Side-chain choices for a minibinder against a VOC domain-containing protein

A tyrosine on one of the target's strands, two positions from a lysine, was the landmark of this site, offering an aromatic ring close to a positive charge. The target was a VOC domain-containing protein, and the design was a 92-residue minibinder. All structures and statements about binding here came from computation, and none from measurement.

Target sequence: MSIPKLAGIDHCHLNVDDLAQAVKWYERVLGFSVVEALAFWNEDGKGPLTLEDANATTRLALFTAQGRSKGIAFLATGEQFIAWLEHFEHLNIKTVLADHGVTFSIYFKDNSGNSHEITSHDYTQIKTVYPQVLLGSNTAKKS

Starting binder sequence: GPTMLEILLNADDFDEDEVKAELAKDPDIVEEFARQISDAPDDLSPSQQGKKDRLVLVAIDVFSDFYEKGVNFTDPDFPLFQVGNTVYWNVR

This is the structural model for those sequences.
Amino acid sequence: MSIPKLAGIDHCHLNVDDLAQAVKWYERVLGFSVVEALAFWNEDGKGPLTLEDANATTRLALFTAQGRSKGIAFLATGEQFIAWLEHFEHLNIKTVLADHGVTFSIYFKDNSGNSHEITSHDYTQIKTVYPQVLLGSNTAKKS
Amino acid sequence: GPTMLEILLNADDFDEDEVKAELAKDPDIVEEFARQISDAPDDLSPSQQGKKDRLVLVAIDVFSDFYEKGVNFTDPDFPLFQVGNTVYWNVR
Repeated sequence: MSIPKLAGIDHCHLNVDDLAQAVKWYERVLGFSVVEALAFWNEDGKGPLTLEDANATTRLALFTAQGRSKGIAFLATGEQFIAWLEHFEHLNIKTVLADHGVTFSIYFKDNSGNSHEITSHDYTQIKTVYPQVLLGSNTAKKS
Repeated sequence: GPTMLEILLNADDFDEDEVKAELAKDPDIVEEFARQISDAPDDLSPSQQGKKDRLVLVAIDVFSDFYEKGVNFTDPDFPLFQVGNTVYWNVR
């Protein structure tokens, strides 16, 4: 009995209010870009508009439909997590920084009300430095 | 009497939209609920833990809605507080 393997997650489906506005938001905030080779799927307005992250390892298939899921939990190292926290503060994105006791998460919403999460398992690193990161972001507002 | 969290953890099930509506009535309600979550026992059953995890997400949604309306979470005696655009919450 041998269950076949998967190569990973290719994409997630996501419902948004407006495709053009969602593309702008995901480009500016999360660094996603339209996968031009797949854009023909959306030419009739019924198929998905596909975005991928900077590393081309995660893709989003955007639809204009009703319903909002809890979104996606993206993985980050401790160093990446700290950089994301600073990035969201720099962009004035409202977030919740949650200490789950063995992991940290940043919770945020996109411009269509989808809830997303960035999670890191590098708990001790983040626990040690997060107060300085939060306080340091206040000095950035003066510039 | 029992807290809102105790009632929900021991219920057969609950509707997240109904819980959200109750928490959204007043910022003080969701803040107290967050305190209850942070103080929850370490020995919850797997079923209760699953319910708690769902309720954390509901509470975050409510915090976000209040925060967008200009409510601040600055009480230093709570397990959550606001710095800049971030609300910190020690969920445990």

In the starting model, binder helix 4 laid Leu57 and Ile60 against that tyrosine, Tyr107, while Asp61 and Asp65 formed salt bridges with target Lys109. Binder strand 2 and its flanking loops made backbone hydrogen bonds with target Thr95, Leu97 and Asp99. Each round compared one edit with the best design so far, called the parent sequence.

Round 1 tried V83K in binder strand 1, and predicted binding stayed about the same. Valine had touched target Leu134 and Asn138, whereas lysine lay against Leu134 and Leu135. The hydrocarbon part of a lysine can cover leucines, which may explain the even trade. The parent sequence kept Val83.

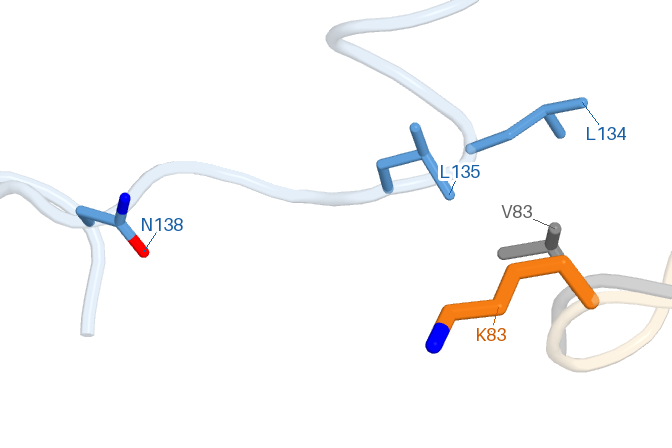
V83K beside target Leu134, Leu135 and Asn138, with the old side chain in gray, the new one in orange and target residues in blue. In every panel, a dashed line is a polar contact in that particular model; a bond that most other predictions lack is treated as absent in the text.

In round 2, R92E at the binder's C-terminus made no real difference to predicted binding. Arginine had shared a backbone hydrogen bond with target Asp99. Glutamate rested against target His100 and Gly101 instead, and the backbone of binder Thr86 gained a hydrogen bond to target Glu89. Gains and losses may have cancelled, and the edit was dropped.

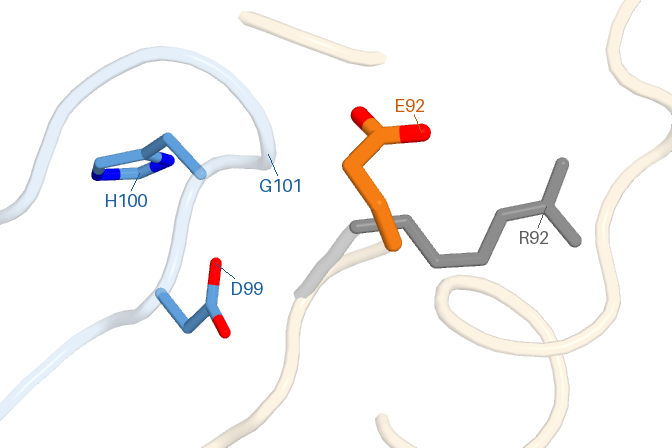
R92E with target Asp99, His100 and Gly101.

S64L, in helix 4, came in round 3 and was predicted to improve binding. Serine had reached only target Lys109, but leucine spread across Thr95, Val96, Tyr107, Phe108 and Lys109. The likely reason was that a larger nonpolar side chain buried surface that the small, polar serine had left open. Elsewhere, binder Glu16 gained a salt bridge with target Lys70, the Thr86 backbone bonded to target Glu89, and binder Lys20 came near the like charge of Lys109. This variant became the parent sequence.

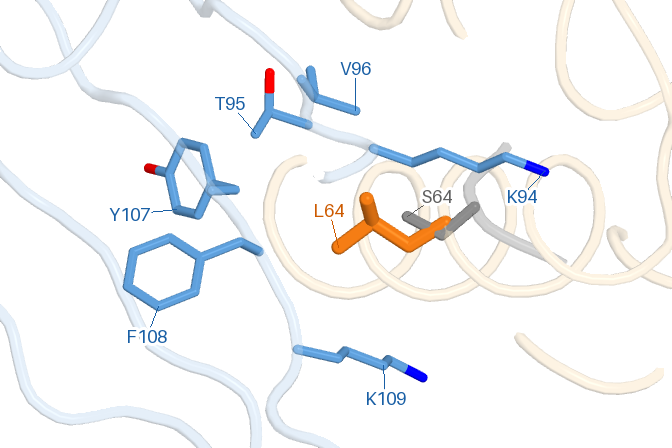
S64L among target Thr95, Val96, Tyr107, Phe108 and Lys109.

Round 4 made E16D in helix 2, a variant expected to bind about as well as the parent sequence. The shorter aspartate lost the salt bridge to target Lys70 and found no lasting partner, suggesting that the bridge was worth little. Glu16 stayed.

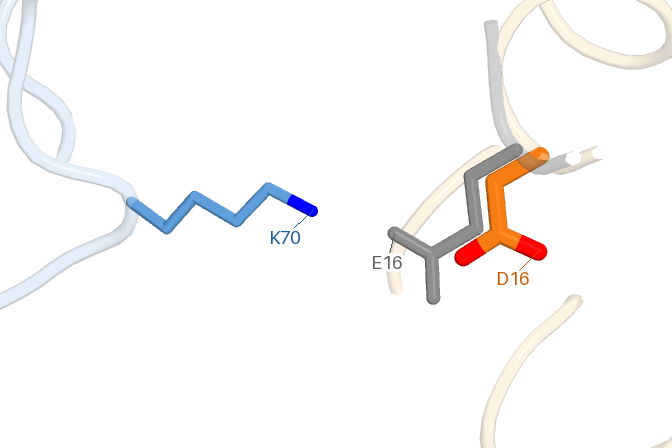
E16D and target Lys70.

With L64Y in round 5, the design was expected to be a weaker binder. Tyrosine still met target Phe108 and Lys109 and formed a hydrogen bond to the Lys94 backbone, but it gave up leucine's contacts with Thr95, Val96 and Tyr107. The new bond apparently did not repay the lost packing, so Leu64 was retained.

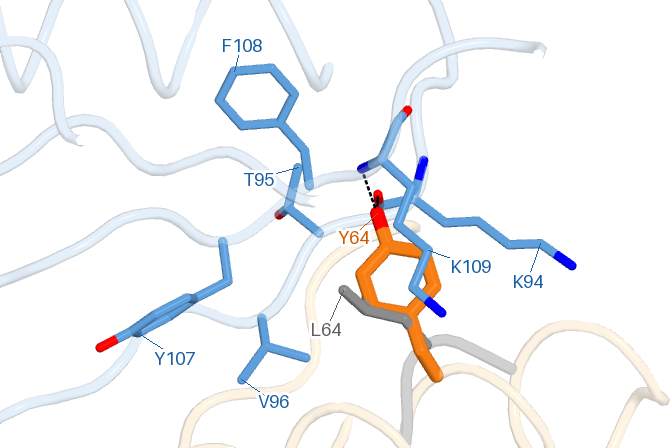
L64Y with target Lys94 to Val96 and Tyr107 to Lys109.

Round 6 put I60W into helix 4, and it was predicted to impair binding severely. Isoleucine had sat against target Val96 and Tyr107. Tryptophan kept Tyr107 but left Val96 and reached Ser115. The indole was probably too bulky for a space that suited a compact, branched side chain. The edit was discarded.

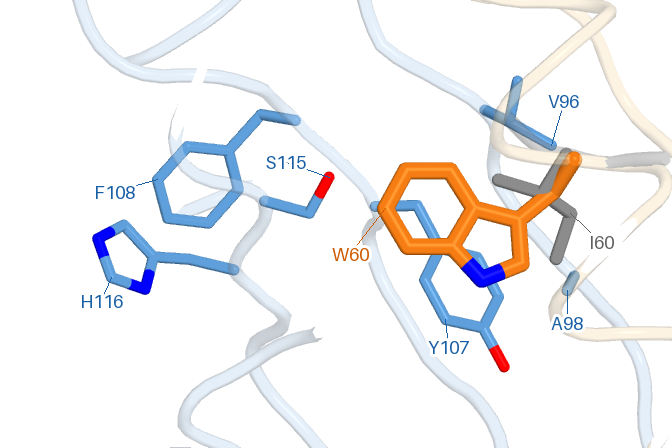
I60W near target Val96, Tyr107 and Ser115.

L64F, in round 7, left predicted binding essentially level. Phenylalanine kept all of leucine's target partners and added Lys94, while binder Tyr67 gained a hydrogen bond to the target Thr95 backbone. Binder Asn85 and Thr86 lost their backbone bonds to target Glu89, and binder Lys20 no longer sat near Lys109. Since a ring was tolerated here, the trouble with tyrosine probably lay in accommodating its hydroxyl. The parent sequence kept leucine.

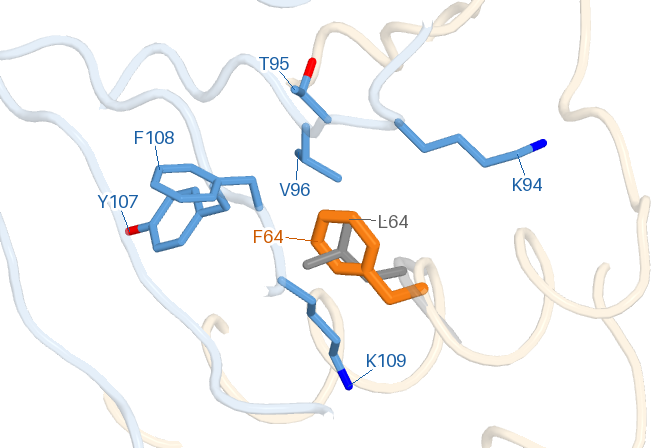
L64F with target Lys94 to Val96 and Tyr107 to Lys109.

Round 8 brought F63I, also in helix 4, and gave what was expected to be a stronger binder. Phenylalanine had only grazed target Val96, whereas isoleucine settled against it. Binder Asn90 lost its contact with target Asp99. Shape seemed to count for more than size, with the branched side chain fitting the valine better than a flat ring did. Ile63 was carried forward with Leu64.

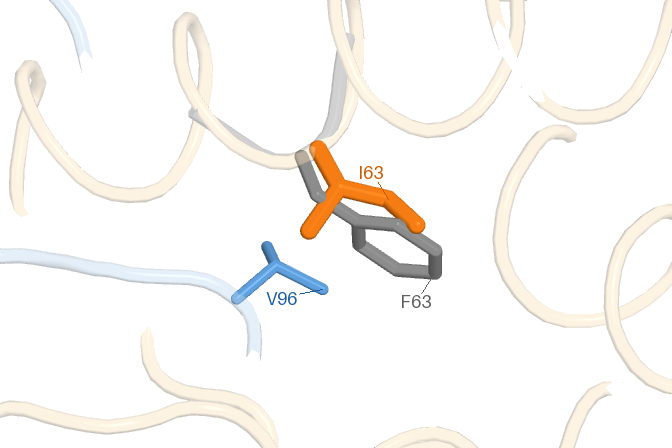
F63I next to target Val96.

In round 9, Y67M, one turn further along the helix, was predicted to improve binding. Both residues lay against target Lys94, so the contacts at this position did not explain the gain. A flexible methionine may have followed the lysine's hydrocarbon stem more closely, or made room for binder Asn85, which gained contact with target Lys94 and Glu89, including a hydrogen bond to the latter. Binder Thr86 lost touch with target Leu97. Met67 joined the parent sequence.

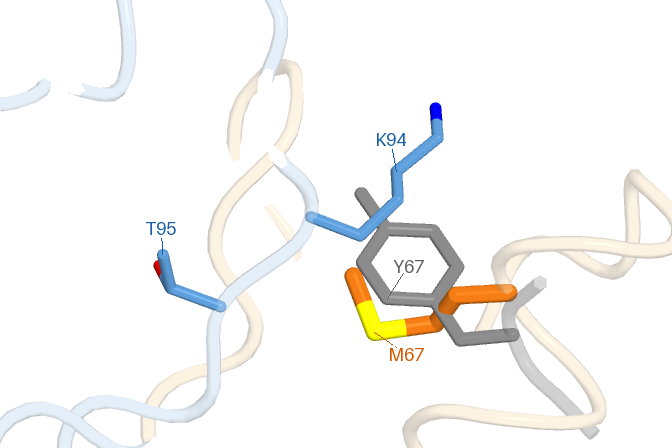
Y67M beside target Lys94 and Thr95.

Round 10 reversed a charge in helix 4 with D65R, and predicted binding hardly moved. A salt bridge with target Lys109 gave way to two positive charges side by side, while binder Lys20 ceased to crowd that lysine. That relief may have offset the cost, or water may have screened these charges. Asp65 remained.

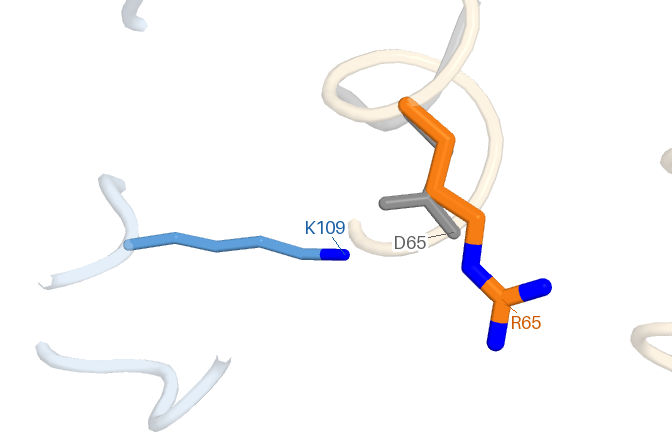
D65R and target Lys109.

V91T, made in the binder's terminal loop in round 11, was predicted to be neutral for binding. Threonine preserved the backbone pairing with target Asp99, added hydrogen bonds to that residue's backbone and to His100, and leaned on the histidine. Binder Arg92 also met target His100 and Gly101. New hydrogen bonds often just replace bonds to water, which could be why these brought no benefit. The edit was not kept.

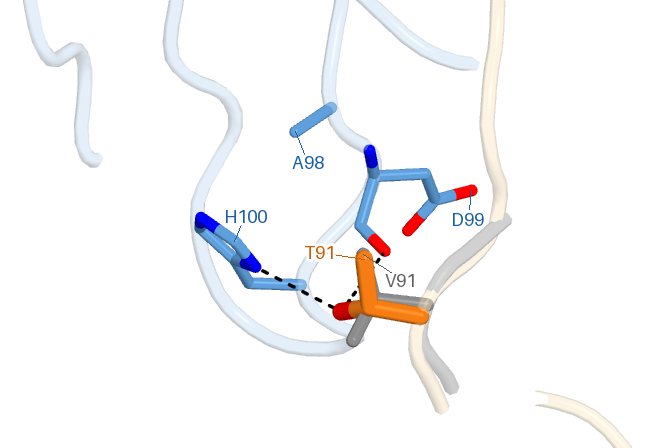
V91T with target Ala98, Asp99 and His100.

Round 12 tested Y88I in strand 2, with little effect on expected binding. Tyrosine had contacted target Leu97, Asp99 and Tyr130 and hydrogen-bonded to Asp99. Isoleucine touched Tyr130 and Leu134, and binder Asn90 came away from Asp99. One set of contacts seemed to stand in for the other, and Tyr88 stayed.

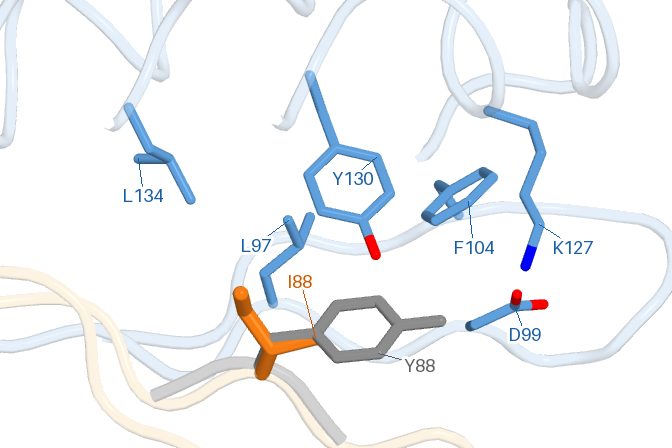
Y88I among target Leu97, Asp99, Tyr130 and Leu134.

Y88T followed in round 13 and was also expected to bind much like the parent sequence. Of tyrosine's target partners, threonine held only Leu97. Hydrogen bonding to target Glu89 shifted partly from binder Asn85 to Thr86, binder Arg92 met target Gly101, and Asn90 again left Asp99. The two edits together suggested that the ring at position 88 was dispensable, although the parent sequence retained it.

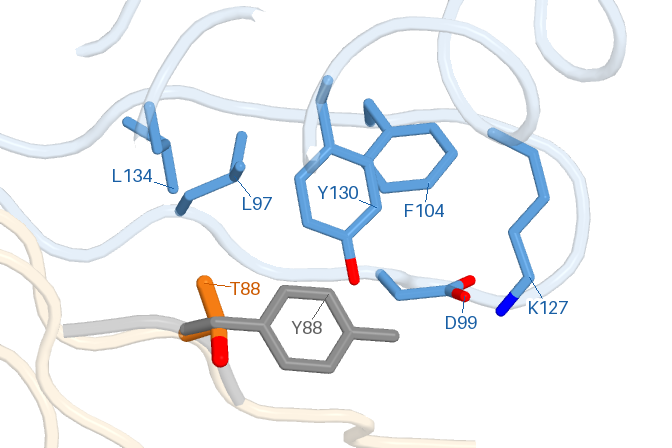
Y88T among target Leu97, Asp99, Tyr130 and Leu134.

In round 14, E68K in helix 4 produced no appreciable change in predicted binding. Glutamate had rested against target Lys94, while the new lysine had no persistent contact with the target. It could presumably avoid the like charge by turning toward solvent. The edit was set aside.

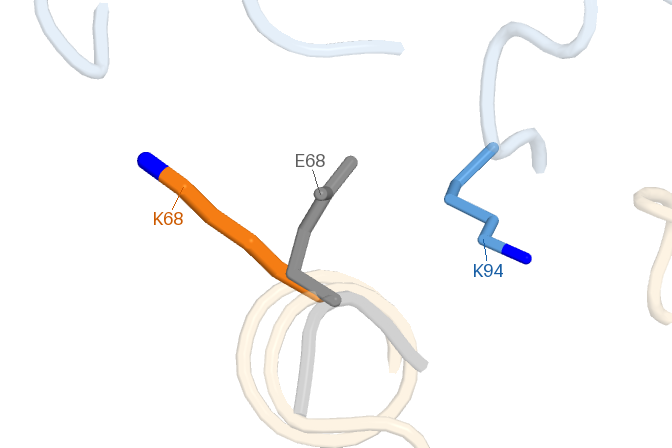
E68K and target Lys94.

Round 15 introduced E16N in helix 2, and expected binding held steady. The neutral amide lost the salt bridge with target Lys70 without forming another stable contact, and binder Asn90 slipped off target Asp99. As with aspartate, the bridge appeared to matter little. The parent sequence was unchanged.

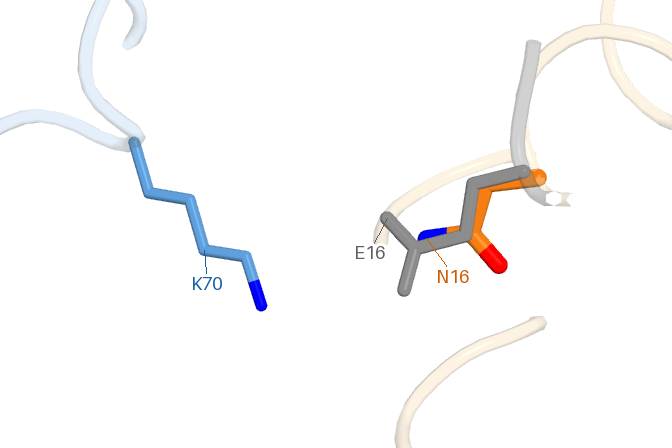
E16N and target Lys70.

V83K was tried again in round 16, now on the updated parent sequence, and was predicted neither to improve nor to impair binding. Here valine touched target Leu134 and Leu135, and lysine only Leu135. A similar result in two backgrounds pointed to a tolerant position, and Val83 stayed.

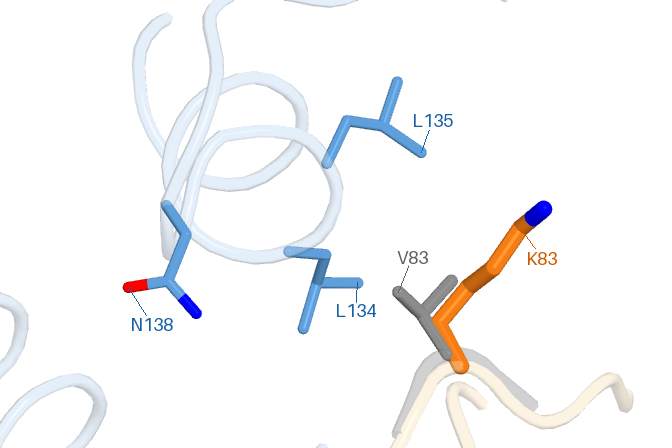
V83K beside target Leu134, Leu135 and Asn138.

Round 17 placed W89L in strand 2, for a binder of about the same predicted strength. Leucine maintained the backbone hydrogen bonds with target Leu97 and Asp99 and added contact with Val96. Binder Leu80 reached target Pro131, while binder Glu68 and Asn90 parted from Lys94 and Asp99, respectively. Position 89 seemed to work mainly through its backbone. The edit was not adopted.

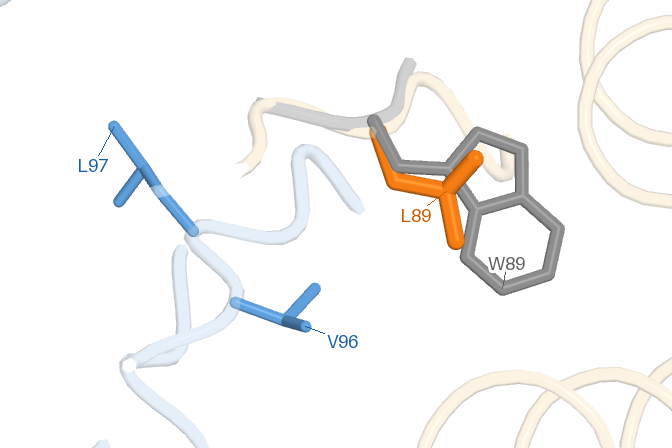
W89L with target Val96 and Leu97.

In round 18, E68D left expected binding much as it was. The shorter aspartate only brushed target Lys94, where glutamate had made fuller contact. Together with the lysine variant, this suggested that the contact contributed little, and Glu68 was kept.

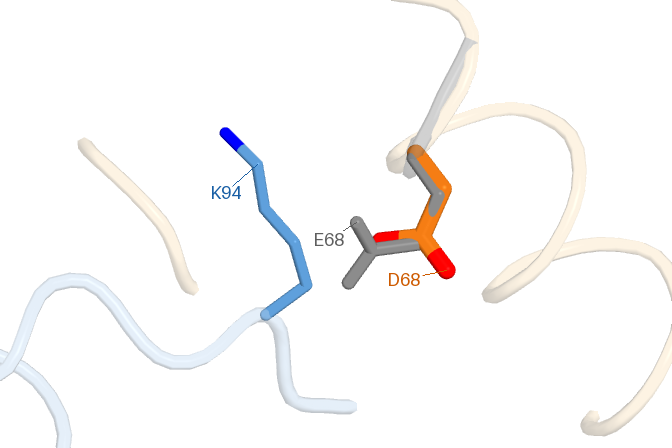
E68D and target Lys94.

The best design overall was the parent sequence from round 9, carrying F63I, S64L and Y67M. It was expected to be a much stronger binder than the start, and its interface was modelled with confidence.

Final binder sequence: GPTMLEILLNADDFDEDEVKAELAKDPDIVEEFARQISDAPDDLSPSQQGKKDRLVLVAIDVILDFMEKGVNFTDPDFPLFQVGNTVYWNVR

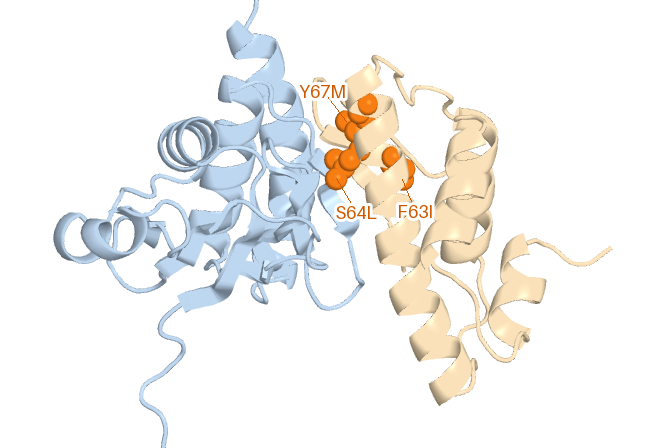
The whole final complex, with the target in pale blue, the binder in pale orange and the side chains that differ from the start as orange spheres.

What the predictions favored against this target was a helix face of medium-sized nonpolar side chains: binder Ile60 against target Val96 and Tyr107, Ile63 against Val96, Leu64 across the patch formed by Thr95, Val96 and Tyr107 to Lys109, and Met67 along Lys94. The choices to avoid were tryptophan at 60 above all, then serine or tyrosine at 64, phenylalanine at 63 and tyrosine at 67. Rings were not ruled out everywhere, since phenylalanine matched leucine at 64.

The favored models also paired the backbone of binder residues 85 to 92 with target Thr95, Leu97 and Asp99, while accepting the different side chains tried at 88, 89, 91 and 92. Binder Leu57, Asp61 and Asn85 to Val87 made contacts in both the starting and final models but were never edited, so their side-chain needs remained untested. Changing the charge at binder positions 16, 65, 68, 83 or 92 did little, and the predicted gains all came from fitting nonpolar side chains to the surface around target Val96.